Scientist: The target is Toxin PIN from Bacteroidales: MRYLIDTNILLFYASDDFDSLTSDVLQILDDYENRIYVSSESVKEAIHLFQNNRIKTKKWKSARDIFSFIENDWGITIDYIQKEHLYTFAGLETVSGHNDPADRLIIAQAITEKMPLISSDHKFELYREYHLDFIYNKR

The starting design is a 63-residue minibinder: MSPEEERQDRKRMLRMSIMRLNSRIEHAMRKAAKAGGGEREALERHIAELRRRVATVERALAQ

Here is the predicted structure of the unmutated complex.
């Protein structure tokens, strides 16, 4: 099965912060039959956080190490934003109560790809009306 | 992808799963070393379950 994770889920797993992940989410991430994807928007945010010293891991010596760590060490595929994702994103502008463009674009990727999206942000529930398959990591 | 590329990609995913499970085992062992009583016993059972998952993935990798 294919799953999309957001930035916080990536960082919890990258930091070995397994107590911030529910048992159901950990089971999904640990299962070798699942394909785990992360948005290029989430990679951009992780780079920004690393460059601003907001990430406490010794696994990354530079911001560019994030790519190898994601893809080679963890087998997570970076899902790059494409035109079809932007088309879906344009249809989400009317959702009140949530206005973060990066989050909305990640949600649009999940909807377009028909992938369950794993996130700790309860506001993603608002997008089930747009056929988001949302897996809530309730911390 | 060719059939050979699919087999190599699967082997890579199996190796990555083993690495991730071992990271979880190391984390649980550090917690168990600091815990006592029922918490330690629960962590030790969890470690045993994770080790069984590793063994399952290792068998799949060996074909």
């Amino acid at each position: 099965m294919r799953y999309l994770i957001d930035t916080n889920i990536l960082l919890f797993y990258a930091s070995d912060d397994f107590d911030s992940l529910t048992s159901d989410v950990l089971q999904i991430l640990d299962d070798y039959e699942n394909r785990i994807y992360v948005s290029s928007e989430s990679v951009k945010e992780a780079i920004h956080l690393f460059q601003n010293n907001r990430i406490k891991t010794k696994k990354w010596k530079s911001a560019r190490d994030i790519f190898s760590f994601i893809e080679n060490d963890w087998g997570i595929t970076i899902d790059y934003i494409q035109k079809e994702h932007l088309y879906t994103f344009a249809g989400l502008e009317t959702v009140s109560g949530h206005n973060d463009p990066a989050d909305r674009l990640i949600i649009a990727q999940a909807i377009t790809e028909k992938m369950p999206l794993i996130s700790s942000d309860h506001k993603f529930e608002l997008y089930r009306e747009y056929h988001l398959d949302f897996i809530y990591n309730k911390r | 992808m060719s059939p050979e590329e699919e087999r190599q990609d699967r082997k890579r995913m199996l190796r990555m799963s083993i690495m991730r499970l071992n990271s979880r085992i190391e984390h649980a062992m550090r917690k168990a070393a600091k815990a006592g009583g029922g918490e330690r016993e629960a962590l030790e059972r969890h470690i045993a379950e994770l080790r069984r998952r590793v063994a399952t993935v290792e068998r799949a990798l060996a074909q």

Where do they meet?

Colleague: All structures and binding effects here are computed predictions, not laboratory measurements. The binder's first helix runs across a largely helical site, from target R35 and the E71 to G75 stretch, past D30 and Y32, to F18 and D19. Its second helix places V57 against target Y32. Each mutant is compared with the template, the best design so far.

Scientist: What does M16I do?

Colleague: It ranks better and becomes the template. In the binder's first helix, methionine lies against target D73 and W74, whereas isoleucine rests on W74 alone. A less flexible hydrophobic side chain may settle more readily on that aromatic ring.

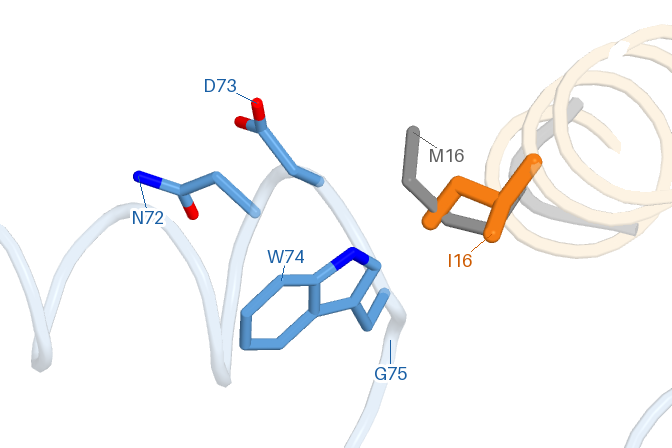
M16I near target D73 and W74, with the old side chain gray, the new one orange and target residues blue. In every panel, a dashed line is a polar contact in that particular model; the text goes by what most predictions agree on, which may be fewer bonds.

Scientist: And R10K+R53A?

Colleague: The ranking hardly moves, so the template stays. Binder R10 trades a salt bridge with target E33 for lysine's faint touch on Y32, and alanine removes the second helix's marginal contact with target D30. Neither arginine seems essential.

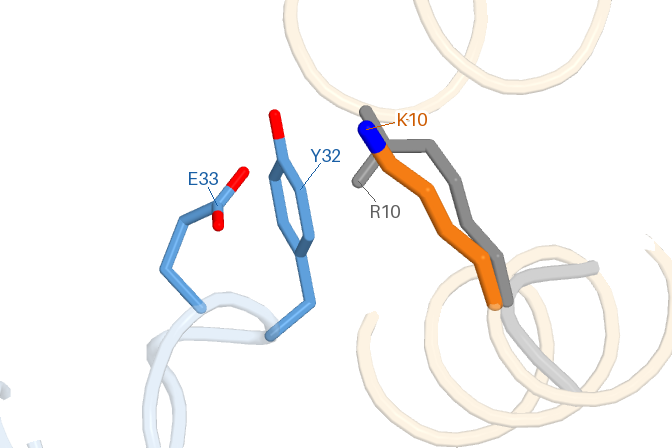
R10K beside target Y32 and E33.

Scientist: How does R20K fare?

Colleague: It ranks about the same and is not kept. Arginine lies against target Y13 and W74. Lysine loses Y13 but hydrogen-bonds to the target backbone at L29 and W74, perhaps an even exchange.

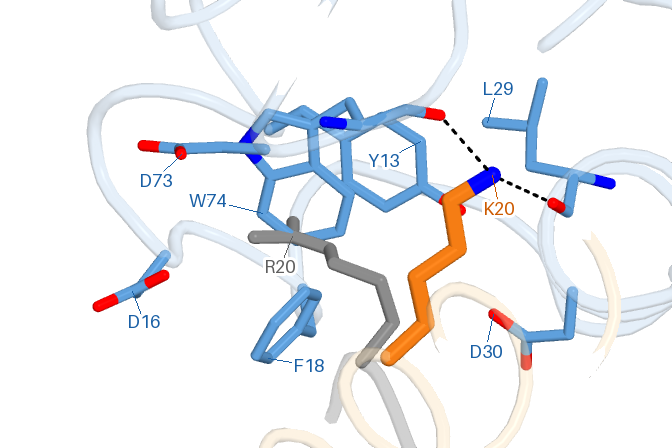
R20K among target Y13, L29 and W74.

Scientist: What about L14Q?

Colleague: It is predicted to improve binding and joins the template. Both side chains rest on target Y32, so the contacts do not explain the gain. Possibly the position is partly exposed to water, which would suit an amide.

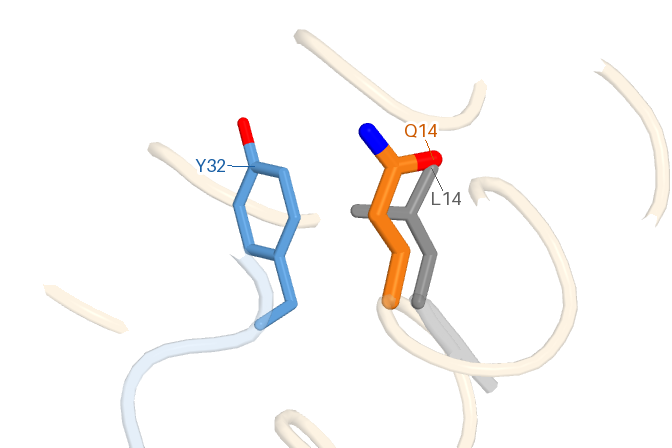
L14Q next to target Y32.

Scientist: What happens with S17W+L21R?

Colleague: That mutant ranks far worse. In the template, binder S17 hydrogen-bonds to the backbone of target D30, and L21 leans on the same residue. The mutant cannot be placed reliably, so its contacts are unknown. Tryptophan may crowd the site, but neither mutation is isolated.

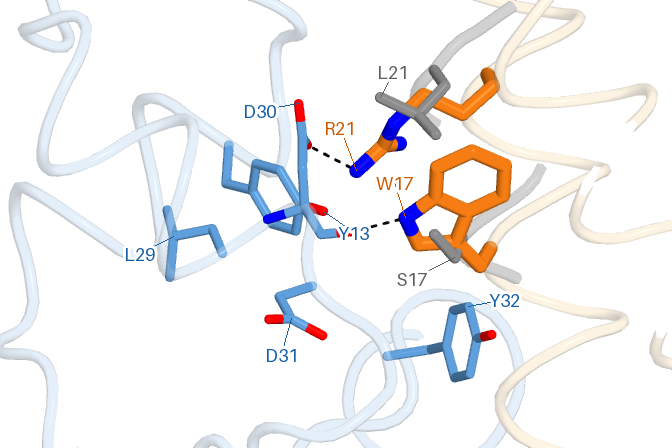
S17W+L21R around target L29, D30 and Y32.

Scientist: And I16V+R24G?

Colleague: The pair ranks worse. Valine keeps target W74 but loses D73. Glycine gives up arginine's salt bridge to target D30 and its packing against F18 and L26, only grazing F18. It may also loosen the helix, though either mutation could contribute.

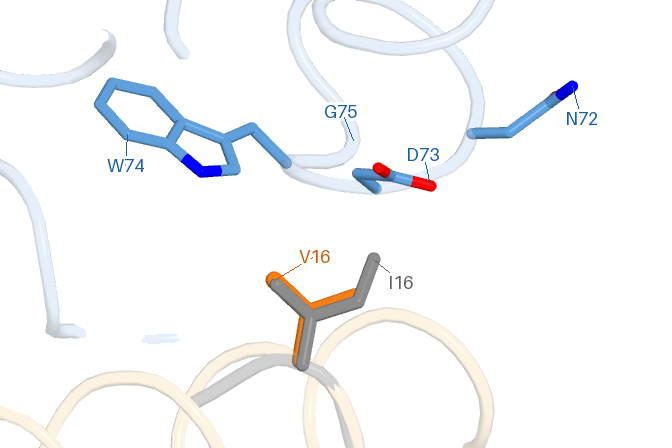
I16V near target D73 and W74.

Scientist: How about R24S+A60Y?

Colleague: It is predicted to impair binding. Serine scarcely reaches target F18 and D30, and the salt bridge disappears. On the second helix, tyrosine meets target Y32 more fully than alanine does. That added packing may fail to compensate, or may itself be unfavorable.

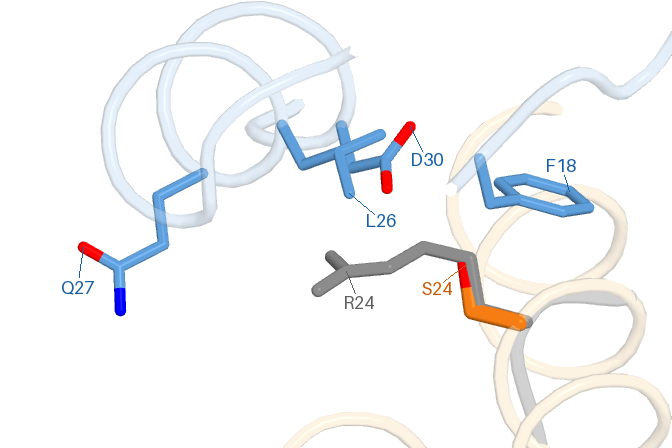
R24S facing target F18, L26 and D30.

Scientist: What does R20K do now that the template carries Q14?

Colleague: Predicted binding is essentially unchanged, so arginine stays. Here it hydrogen-bonds to target Y13 and forms a salt bridge with D16. Lysine swaps these for hydrogen bonds to the target's L29 and W74 backbone, while still lying against Y13 and W74.

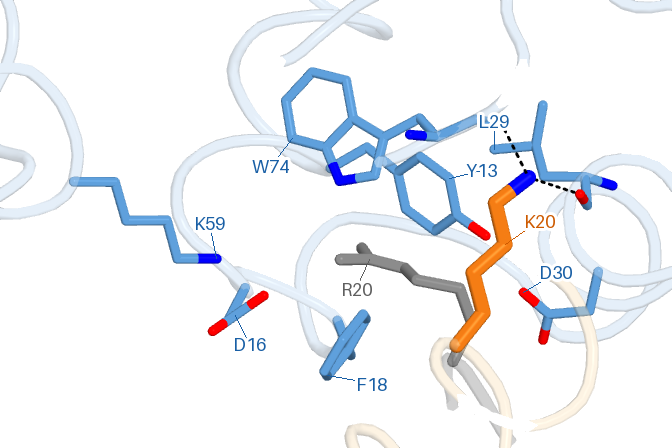
R20K with target Y13, D16, L29 and W74.

Scientist: And S17N?

Colleague: It ranks worse. Asparagine preserves the hydrogen bond to the backbone of target D30 and adds contact with Y32, so no lost interaction accounts for the drop. So close to the target backbone, even modest extra bulk may fit poorly.

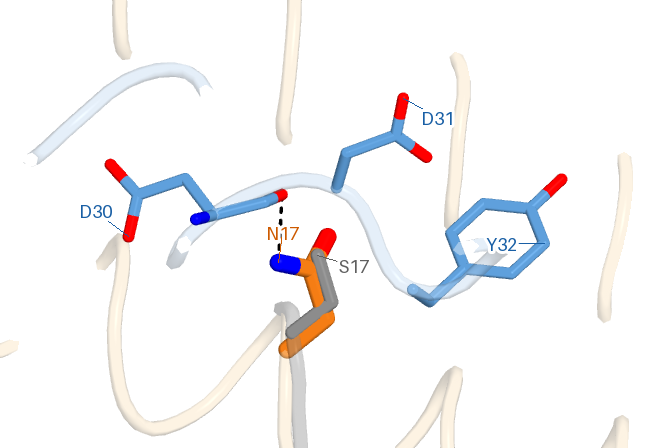
S17N beside target D30 and Y32.

Scientist: What comes of M13V?

Colleague: It is predicted to impair binding severely. Methionine spans target Y32 and G75, while valine only brushes Y32. Further along the helix, binder S23 also loses target F18. A short, branched side chain probably lacks the reach needed here.

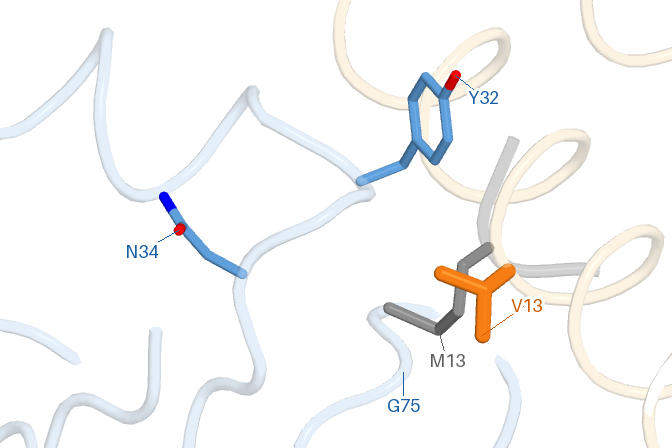
M13V near target Y32, N34 and G75.

Scientist: How does D9Q+R24F compare?

Colleague: It ranks far worse. Binder position 9 skims target R35 either way. Phenylalanine nestles among target Y13, F18 and L26 but cannot form arginine's salt bridge with D30. Packing may be no substitute for that charge, although D9Q could share the blame.

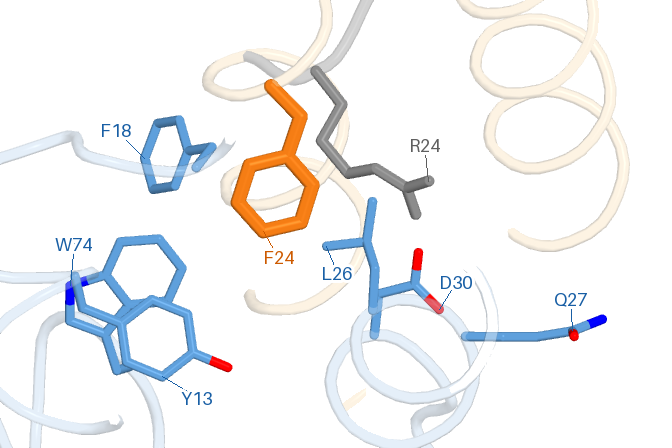
R24F among target Y13, F18, L26 and D30.

Scientist: And R20K+L21I?

Colleague: This mutant ranks better, and both mutations enter the template. Lysine again exchanges polar contacts with target Y13 and D16 for backbone hydrogen bonds at L29 and W74, and now also touches D30. Isoleucine, like leucine, sits against target D30. Since R20K alone is neutral on the same template, the gain appears to need L21I, by itself or in concert with lysine.

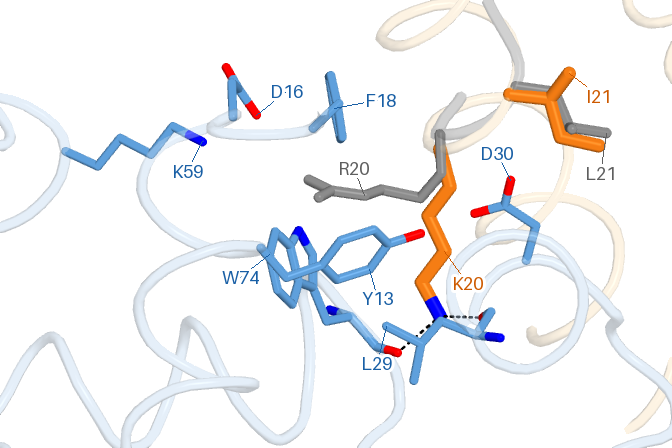
R20K+L21I with target Y13, L29, D30 and W74.

Scientist: What does Q14W do?

Colleague: It ranks far worse. Tryptophan contacts target Y32 just as glutamine does, leaving the drop unexplained by contacts. A large, mostly nonpolar ring may be ill suited to a partly exposed spot.

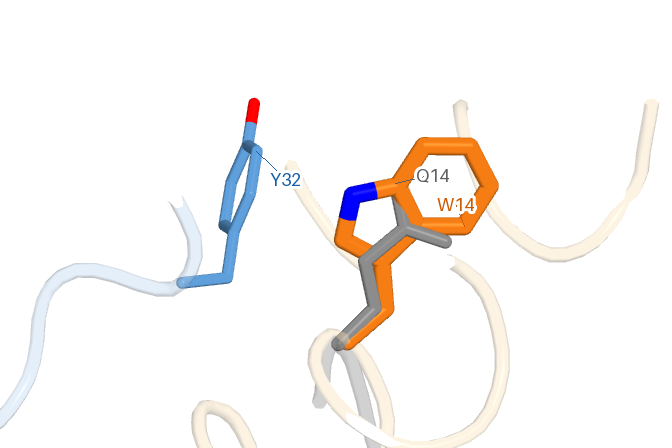
Q14W next to target Y32.

Scientist: What about I21K?

Colleague: It is predicted to impair binding. Lysine stays against target D30 and adds a hydrogen bond to its backbone, but binder K20 loses its bonds to the target's L29 and W74 backbone. The adjacent positive charge may push K20 out of place.

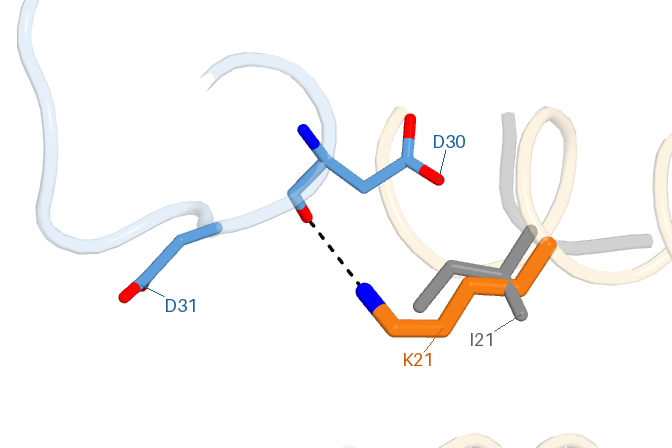
I21K beside target D30 and D31.

Scientist: And Q14L?

Colleague: Returning to leucine ranks worse. Contact with target Y32 persists, so the preference for glutamine holds in this template too, plausibly because of its polarity.

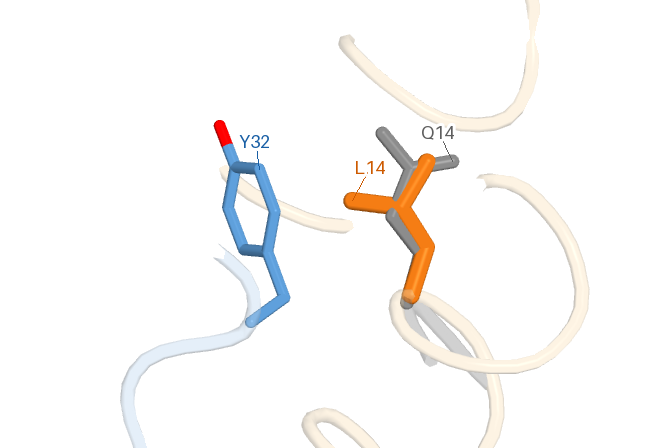
Q14L alongside target Y32.

Scientist: How does I16Y fare?

Colleague: It ranks about level, and isoleucine stays. Tyrosine extends the contact from target W74 to the whole N72 to G75 stretch and hydrogen-bonds to the E71 backbone. However, binder R12 loses its own bond there, and binder M13 shifts from target G75 to R35. The gains and losses may cancel.

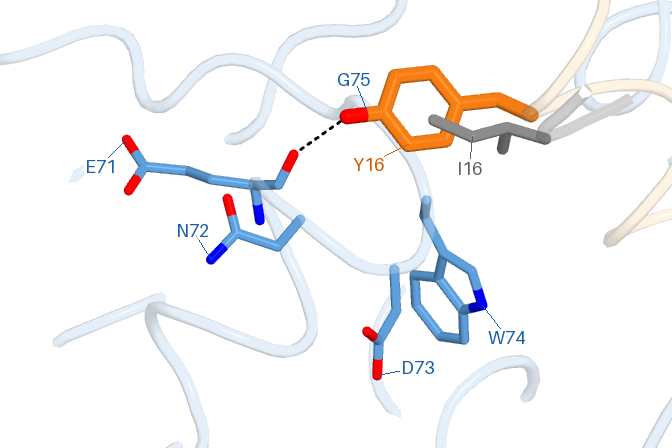
I16Y along target E71 to G75.

Scientist: What happens with V57E?

Colleague: The prediction is greatly impaired binding. Both residues reach target Y32 from the second helix, so the cause is probably chemical. Glutamate brings a charge that is costly to shield from water, and the surrounding target surface is already acidic.

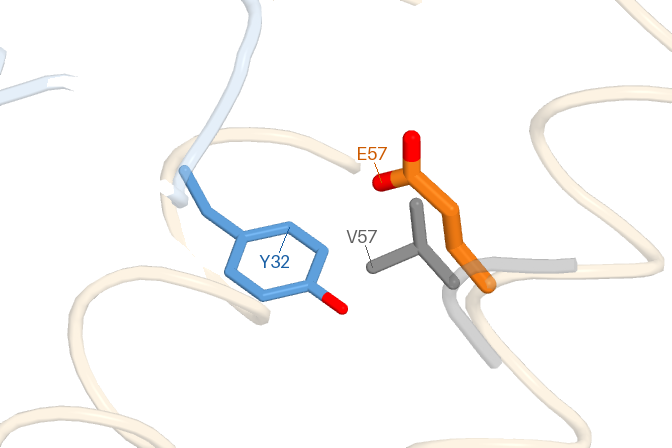
V57E next to target Y32.

Scientist: And S17F?

Colleague: It ranks far worse. Phenylalanine lies against target D30 and Y32 but forfeits serine's hydrogen bond to the D30 backbone. Binder K20 also loses its contact with target Y13 and D30 and its bond to the W74 backbone. As with asparagine, bulk seems to be the problem.

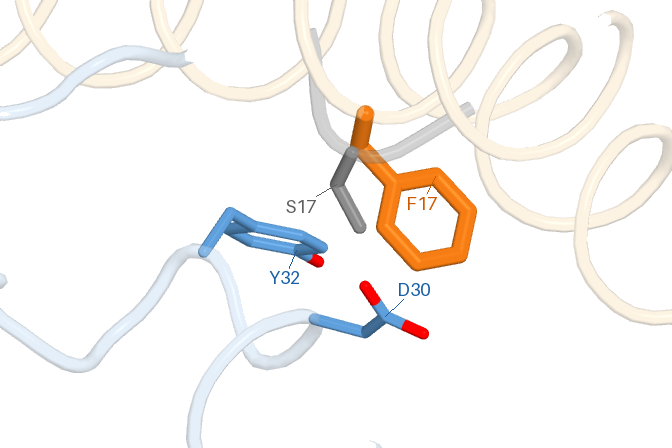
S17F beside target D30 and Y32.

Scientist: How about Q14W+R24V?

Colleague: Together they are predicted to impair binding sharply. Tryptophan remains on target Y32, while valine keeps target F18 but loses L26 and the D30 salt bridge. Q14W alone already ranks far worse, so valine's share is unclear.

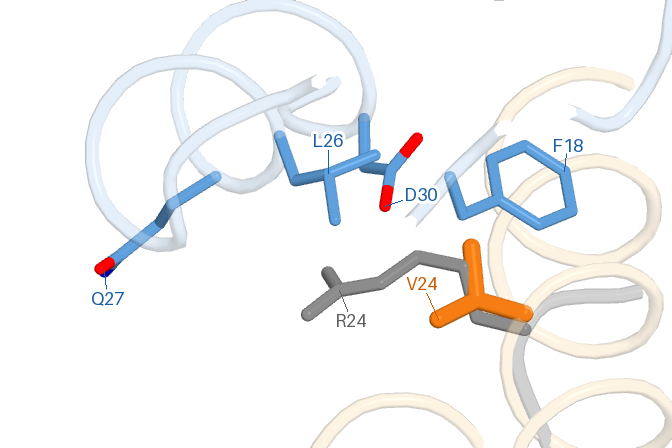
R24V facing target F18, L26 and D30.

Scientist: Which design ranks best overall?

Colleague: The one carrying L14Q+M16I+R20K+L21I, which ranks far better than the start and has a confidently predicted interface: MSPEEERQDRKRMQRISIMKINSRIEHAMRKAAKAGGGEREALERHIAELRRRVATVERALAQ

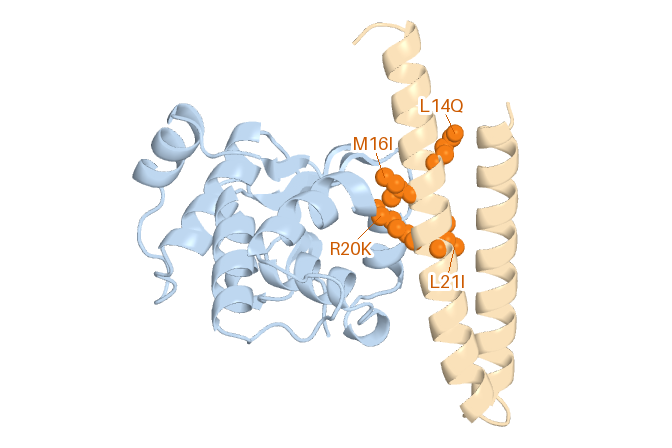
The final complex, with the target pale blue, the binder pale orange and side chains that differ from the start as orange spheres.

Scientist: So what does this target want from a binder?

Colleague: The predictions favor a first helix that fits closely against target D30, Y32 and W74. On the binder, that means a long hydrophobic methionine at 13, polar glutamine at 14, and a small, hydrogen-bonding serine at 17. Position 16 takes isoleucine or tyrosine against target W74. Lysine at 20 reaches the target backbone, though it comes out ahead only alongside isoleucine at 21. Arginine at 24 combines packing against target F18 and L26 with a salt bridge to D30, and nonpolar V57 covers target Y32 from the second helix.

They disfavor shortening binder residue 13 to valine, enlarging 17, placing leucine or tryptophan at 14, and adding a positive charge at 21 or a negative one at 57. Every mutant replacing binder R24 also ranks worse, so they support keeping that arginine, with the caveat that it is never changed alone.